Q: What is the target, and where does the binder sit on it?

A: It is a calcium-binding protein from the Rhizobium/Agrobacterium group, possibly just one domain of it. The site spans several strands and their neighboring loops. All structures and outcomes here are computed, with each design judged at its predicted interface, and nothing is measured.

Q: The target sequence is: MSIKYTAGGYLGSGESNDVLVATGGAAHLDGGRGSDNLNGGKGDDILQGGKGNDYMYGGGGNDTFLWLASDVDGSTDKIFDFGGAGEASGDRLTFRGMGVDSTLNLVSHTAGVDGHVIYKYDLFDSNTGQHNYISIESVNGKPLTADDYAFYGSVPNAAV

The starting design, an 88-residue minibinder, is: DEHEEFFEKLVEVLLRTIAIRLGESVEKVKSKKDLYNLMKYFAKNGFSEDIAKKELKRIAPELSEKDIETLVIILKDMVKEYKRRKNQ

Computed backbone of the complex, before any changes:
């Protein structure tokens, strides 16, 4: 386990369990493989946990939590500070390269502290049949709506 | 002060790392002041593995010995990085 820092821009790690820290402007933190701890800064950051069970803090700004299709491996990821759920602006989830019938479905929720609510989502990639689970601590207590996530660059399933 | 902002970020990341290892929310780990003081002590006086182990066990007694050893490595690196930036 190691700790790495960036003042902004891209910071990737290898296949070990790492702590990534953004200390300045907008950053792209990429955990790669392993169970990684990603810490965004004050800017609008991109946090990509990668494969494995990842722990993400977006920090300030409007952050993007990113999954590529290759990141979907049956793992569970956790976002600790999701801001702006159900609002037109705020943090958001972005999914790239998954099948055209992919879904994000709410599975369960539980109370957190200070009015937060922890929501568990099932991310399904219809091209591969793989699932990830995403645990989101919502700072305003609201669940995600369609304004809080998007699928981009979707690939056809065999039926398309 | 950007050095103080960086220092506080490191303390926050250390607290989060402890919370993850304990399986607890950050708000339940009531140790931020103790971690701040420990890191400030090391920044001033130099890093000591023995003091770090003792203080991490006092601050978070539920941590395993393996988790303590991992946190000592992280804490040592944090102190080194803070001092490196402050000397530039």

How do they meet?

A: The binder uses helix 1, the loop after it, and helix 4. Helix 1 runs from the target's Y5 and K42 across V21 and N39 to Y55 and Y57. The loop reaches the target's V113, and helix 4 lies along its M1, I3 and Y5. Each step mutates the binder and is compared with the parent sequence, meaning the best design so far.

Q: The first step is I20L, in helix 1, where isoleucine rests against the target's N37 and Y55. What happens?

A: Predicted affinity falls sharply, and the binder has no reliable placement. Leucine is just as large and hydrophobic but branches farther from the backbone, so shape probably matters here.

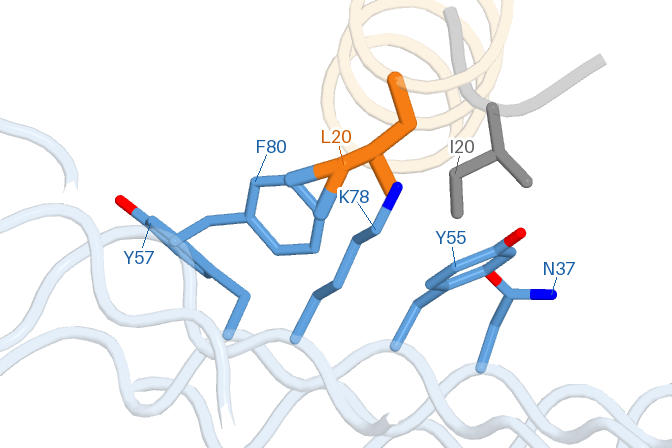
Binder mutation I20L near the target's N37, Y55, Y57 and F80, with the old side chain gray, the new one orange and target residues blue. Only one of the repeated predictions is pictured each time, with dashes for its possible hydrogen bonds; the text goes by what most predictions agree on, which may be fewer bonds.

Q: What about L10K/E81T? L10 in helix 1 and E81 in helix 4 both lean on the target's Y5.

A: The pair ranks far worse, with no trustworthy pose. Lysine brings charge to a hydrophobic contact, while threonine is shorter than glutamate and neutral. Either could be responsible.

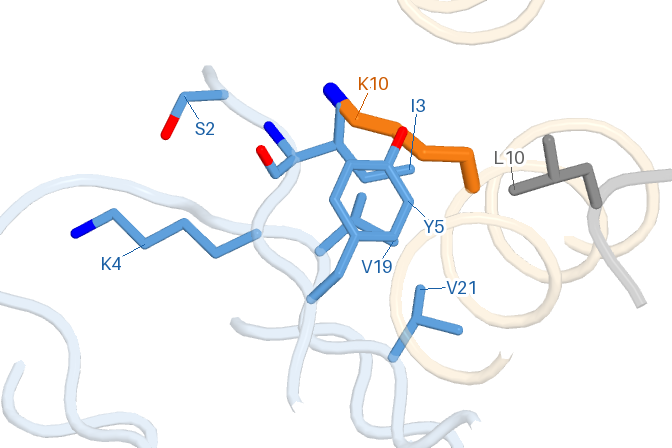
L10K, overlaid on the parent's pose, near the target's I3, Y5, V19 and V21.

Q: In helix 1, E5 forms a salt bridge with the target's K42. How does E5K/E81D fare, with E81 again starting against the target's Y5?

A: The calculation strongly disfavors it and cannot settle on a binding arrangement. Lysine may repel K42, and aspartate has less reach than glutamate, but their effects cannot be separated here.

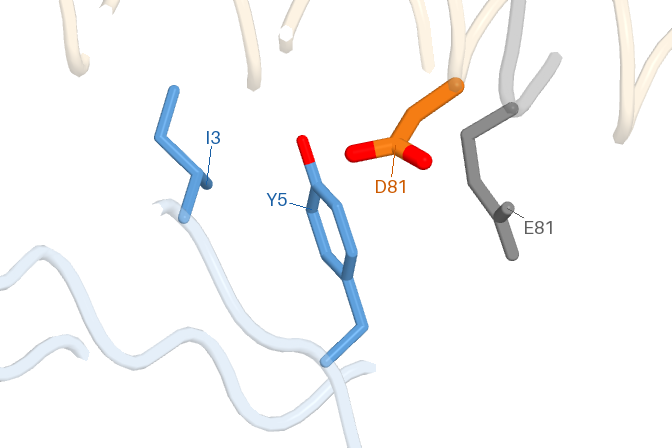
E81D beside the target's I3 and Y5.

Q: And E81Q alone, at that same contact with the target's Y5?

A: It ranks far worse, and the pose becomes uncertain. Glutamine keeps the length but replaces the carboxylate with a neutral amide, which suggests that the acidic group matters as well as the packing.

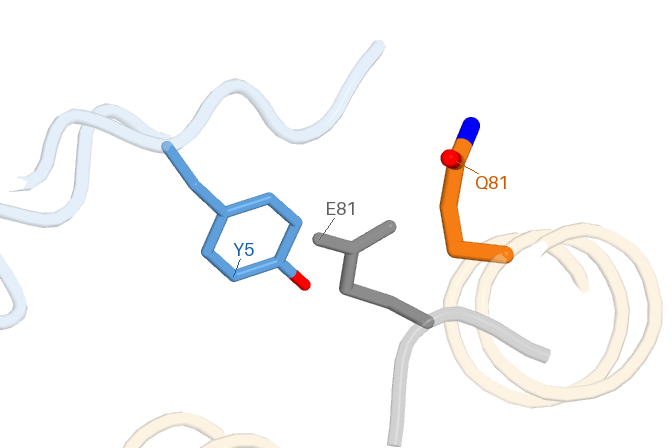
E81Q next to the target's Y5.

Q: What does E5P do to the position paired with the target's K42?

A: Predicted affinity falls. Proline makes no lasting target contact, and the binder's F6 loses its packing against the target's Y5. The missing salt bridge is a likely cost, and proline may also disturb the start of helix 1.

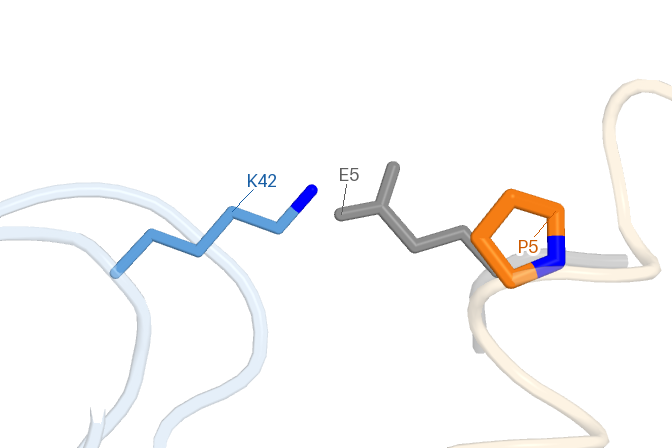
E5P with the target's K42.

Q: Next is F6M/R85Q. F6 in helix 1 touches the target's Y5 and T23, and R85 in helix 4 hydrogen-bonds to that same T23.

A: The modelled interface deteriorates badly, leaving no dependable pose. Methionine lacks the flat ring of phenylalanine, and glutamine lacks the reach and charge of arginine. Neither can be singled out.

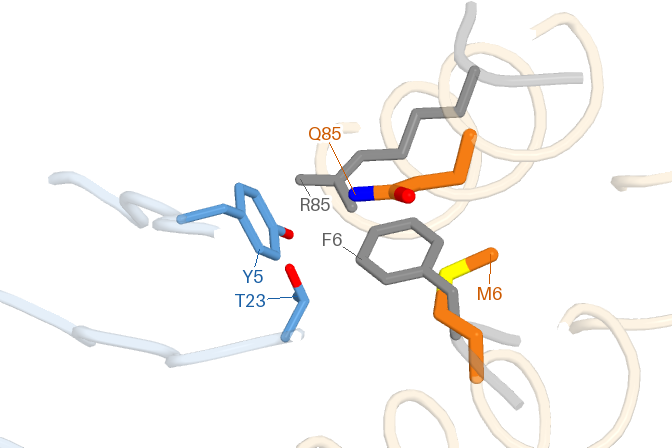
F6M and R85Q around the target's Y5 and T23.

Q: I74, in helix 4, sits against the target's M1. How does I74H compare?

A: It ranks far below the parent sequence, and its placement is unclear. A rigid, polar ring probably suits this nonpolar patch poorly.

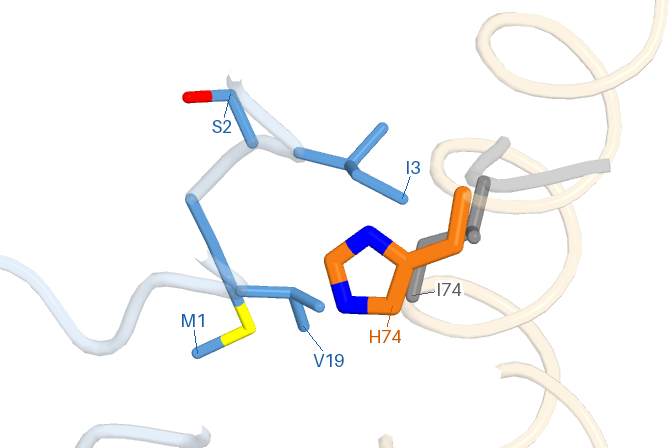
I74H near the target's M1, S2, I3 and V19.

Q: Returning to the binder residues that rest on the target's Y5, what comes of L10W/E81R?

A: Predicted affinity drops steeply, with no convincing complex. Tryptophan may crowd the space that leucine fills, and arginine reverses the charge at position 81. Either or both could contribute.

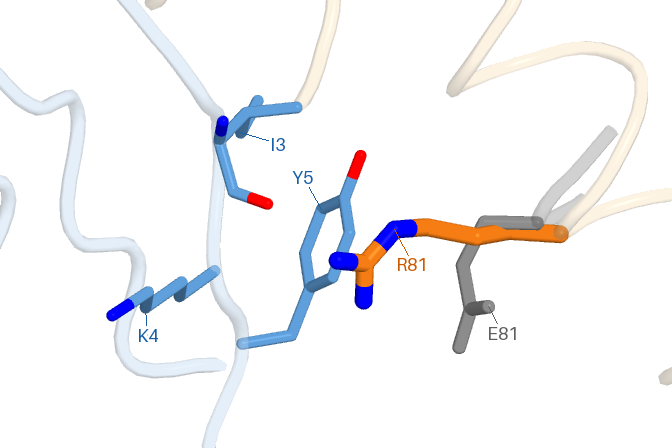
E81R, overlaid on the parent's pose, beside the target's I3, K4 and Y5.

Q: And L10W/E81Y, which makes both of those neighbors of the target's Y5 aromatic?

A: This too is strongly disfavored by the calculation and has no reliable pose. Aromatic rings can stack with tyrosine, but these may lack the room, and the acidic group is gone again. The parent sequence is still the starting design.

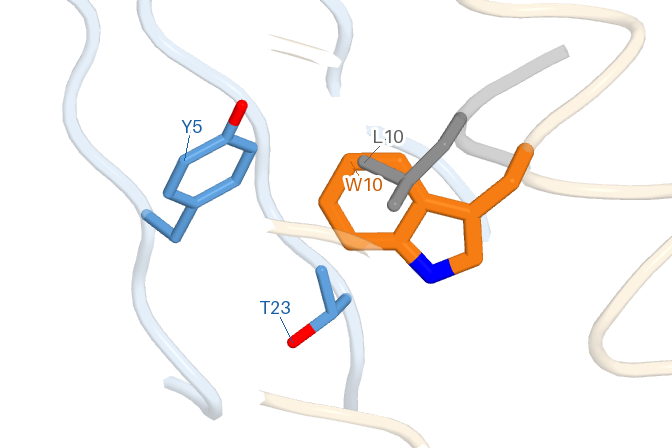
L10W near the target's Y5 and T23.

Q: What about I74L/K83L, both in helix 4? I74 touches the target's M1, while K83 has no consistent target contact.

A: The modelled interface improves, and both mutations enter the parent sequence. L74 packs against the target's I3, and L83 stays off the interface. The binder's D77 meanwhile loses its packing on the target's I3 and its hydrogen bond to Y5. Leucine at 74 may fit the hydrophobic strand better, or L83 may steady the helix, so the credit belongs to the pair.

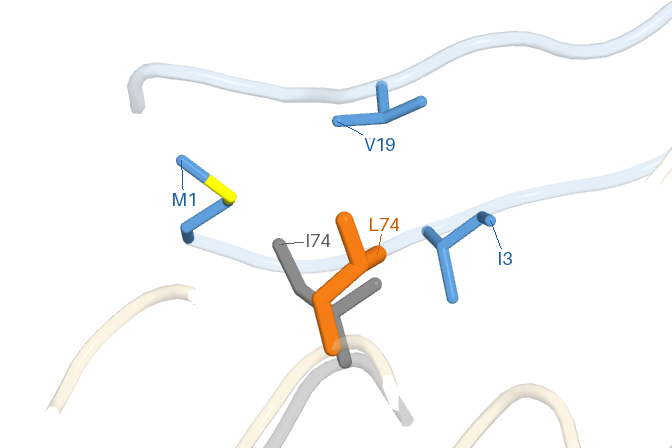
I74L among the target's M1, I3 and V19.

Q: D77, in helix 4, now only grazes the target's I3. What is the effect of D77V?

A: Predicted affinity falls a long way, and no pose is well supported. So faint a contact does not explain this. Valine's poor helix-forming tendency or the lost charge might.

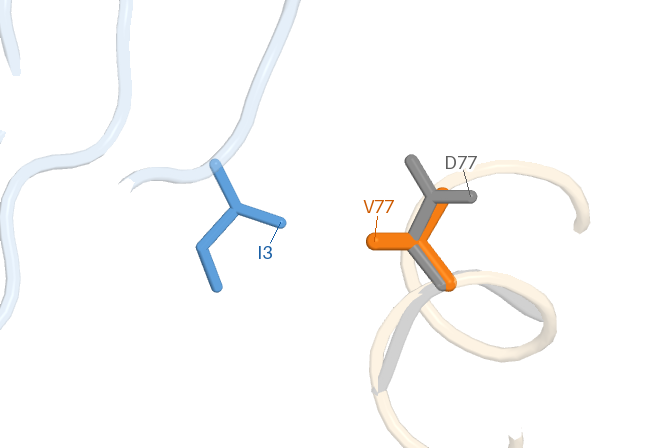
D77V, overlaid on the parent's pose, beside the target's I3.

Q: Then comes E24M/E81D. The binder's loop residue E24 brushes the target's F80, and E81 still lies against its Y5.

A: The variant ranks far worse. M24 hardly reaches F80 either, while D81 both packs against Y5 and hydrogen-bonds to it. Elsewhere, the salt bridge from the binder's E5 to the target's K42 disappears. The shorter acid might pull the binder out of position, though E24M could also be involved. A new hydrogen bond does not guarantee a better design.

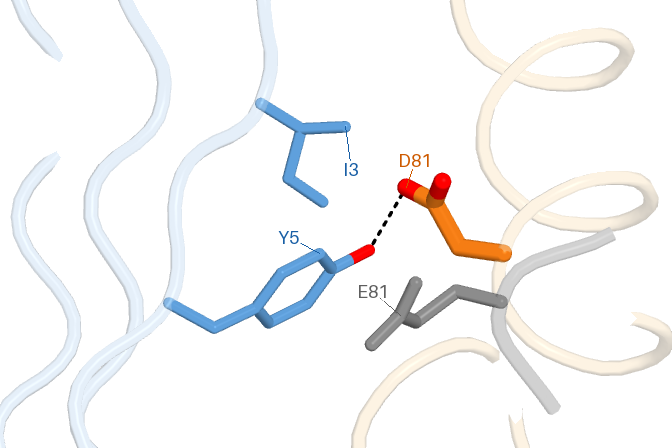
E81D with the target's I3 and Y5.

Q: V13, midway along helix 1, nestles against the target's V21 and N39. How does V13F do?

A: The calculation disfavors it heavily and gives no credible placement. Phenylalanine is probably too large for a spot where the helix lies close to the strands.

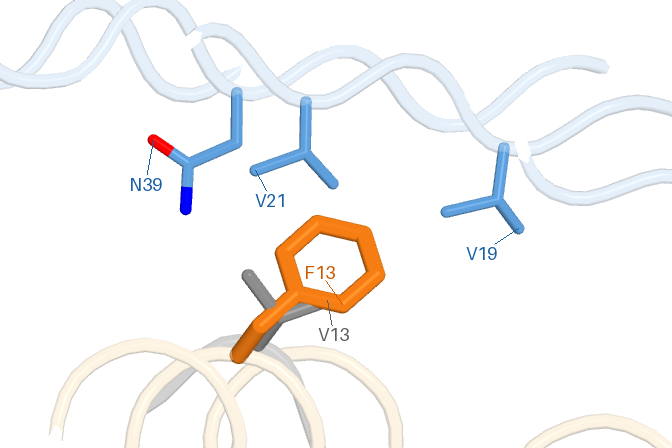
V13F facing the target's V19, V21 and N39.

Q: Farther along that helix, R16 hydrogen-bonds to the target's N39 and lies against its Y57. What about R16M?

A: The modelled interface deteriorates severely, and the pose is in doubt. Methionine offers a long nonpolar chain but cannot donate that hydrogen bond or present a positive charge to the tyrosine ring. Arginine's polar tip therefore seems important.

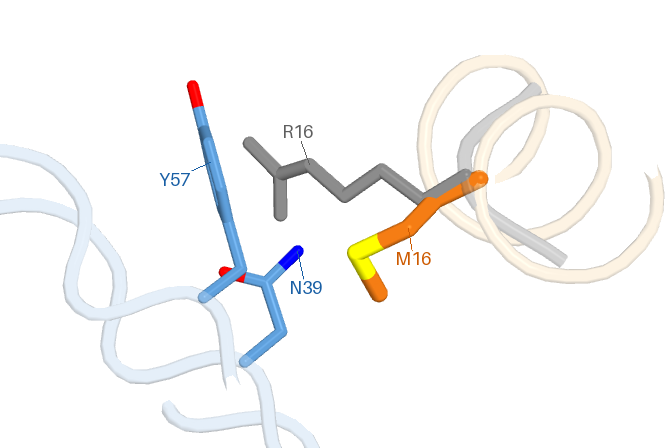
R16M beside the target's N39 and Y57.

Q: What does I73M do in helix 4, where isoleucine only skims the target's M1?

A: The ranking is essentially unchanged, so the parent sequence keeps I73. M73 has no persistent target contact, and the binder's E27 comes near the like-charged D114 of the target. Position 73 seems to contribute little directly.

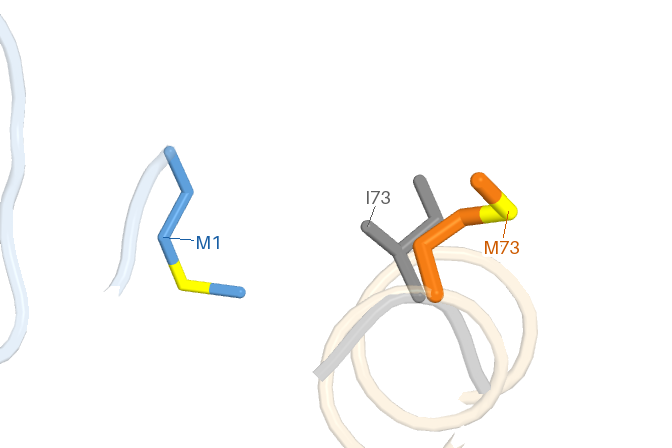
I73M near the target's M1.

Q: That E27, in the binder's loop, touches the target's V113 and sits close to its acidic E137. How does E27Y fare?

A: Predicted affinity rises, and the mutation is carried forward. Y27 packs against the target's H116, E137 and V139, and the binder's S25 gains a hydrogen bond to E137. The likely explanation is that tyrosine removes charge repulsion while supplying a broad packing surface.

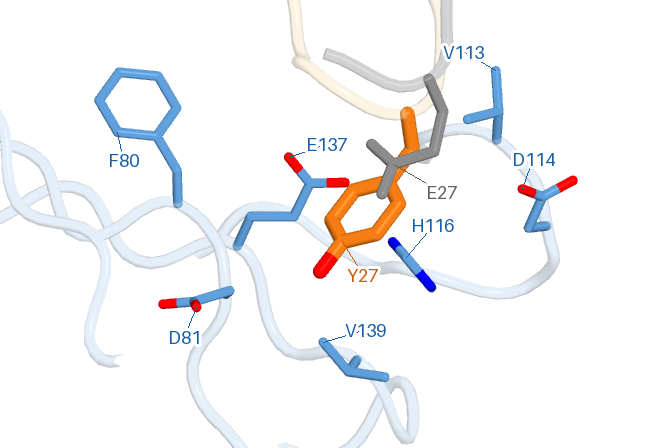
E27Y near the target's V113, D114, H116, E137 and V139.

Q: R21, in helix 1, makes no regular contact with the target. What happens with R21Q?

A: It ranks about level with the parent sequence and is not kept. Q21 also stays clear of the target, which probably explains why losing the charge matters so little.

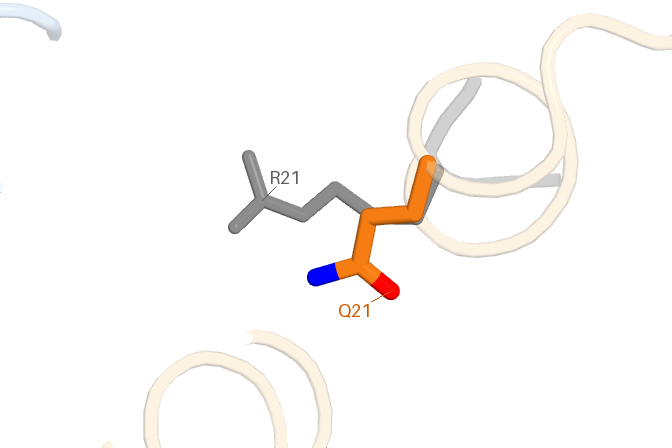
R21Q, with no target residue close enough to be drawn.

Q: And V26P, at the binder's loop position that rests on the target's Y57?

A: The calculation favors it, and it joins the parent sequence. P26 packs against the target's F80 instead. Proline often sits well against aromatic rings, and its restricted backbone may hold the loop in a suitable shape.

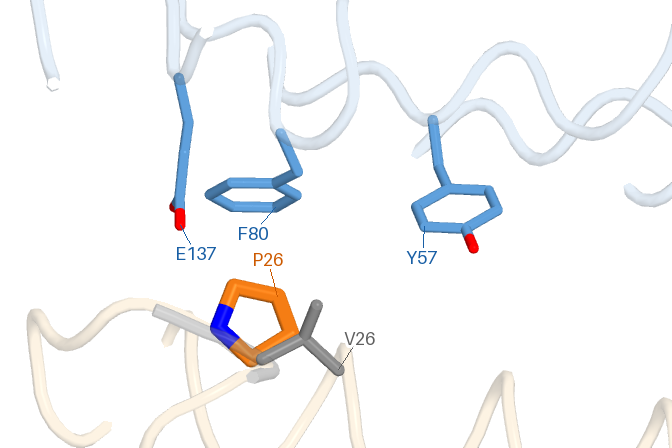
V26P among the target's Y57, F80 and E137.

Q: Which design is best overall?

A: The one carrying V26P/E27Y/I74L/K83L. It ranks far better than the start, and its interface is predicted with confidence. Its sequence is: DEHEEFFEKLVEVLLRTIAIRLGESPYKVKSKKDLYNLMKYFAKNGFSEDIAKKELKRIAPELSEKDIETLVILLKDMVKEYLRRKNQ

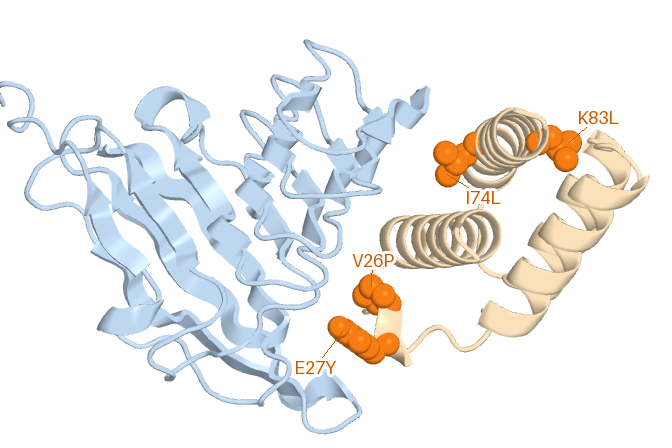
The whole final complex, with the target pale blue, the binder pale orange and side chains that differ from the start as orange spheres.

Q: So what does this target want from a binder?

A: Along helix 1, the predictions favor an acidic E5 opposite the target's K42, a compact V13 against its V21 and N39, R16 bridging its N39 and Y57, and isoleucine's shape at position 20 against its N37, Y55 and F80. The binder's K9 and T17 keep hydrogen bonds to the target's G40 backbone and N37, though neither is varied.

The target's Y5 is surrounded by the binder's F6, L10 and E81. Glutamate is favored at 81, where even glutamine ranks far worse. F6 and L10 are changed only alongside other residues, so the case for keeping them is less direct. Helix 4 covers the target's I3 with nonpolar L74 and M78, with L74 favored in combination with L83.

In the binder's loop, the predictions favor proline at 26 against the target's F80 and tyrosine at 27 against its H116 and E137. They argue against an acid at 27, a bulky ring at 13, a polar ring at 74, and removing the charged groups at 5, 16 or 81. Sparse contact is no guarantee of freedom either: the binder's positions 21 and 73 tolerate the changes tried, but D77V is strongly disfavored.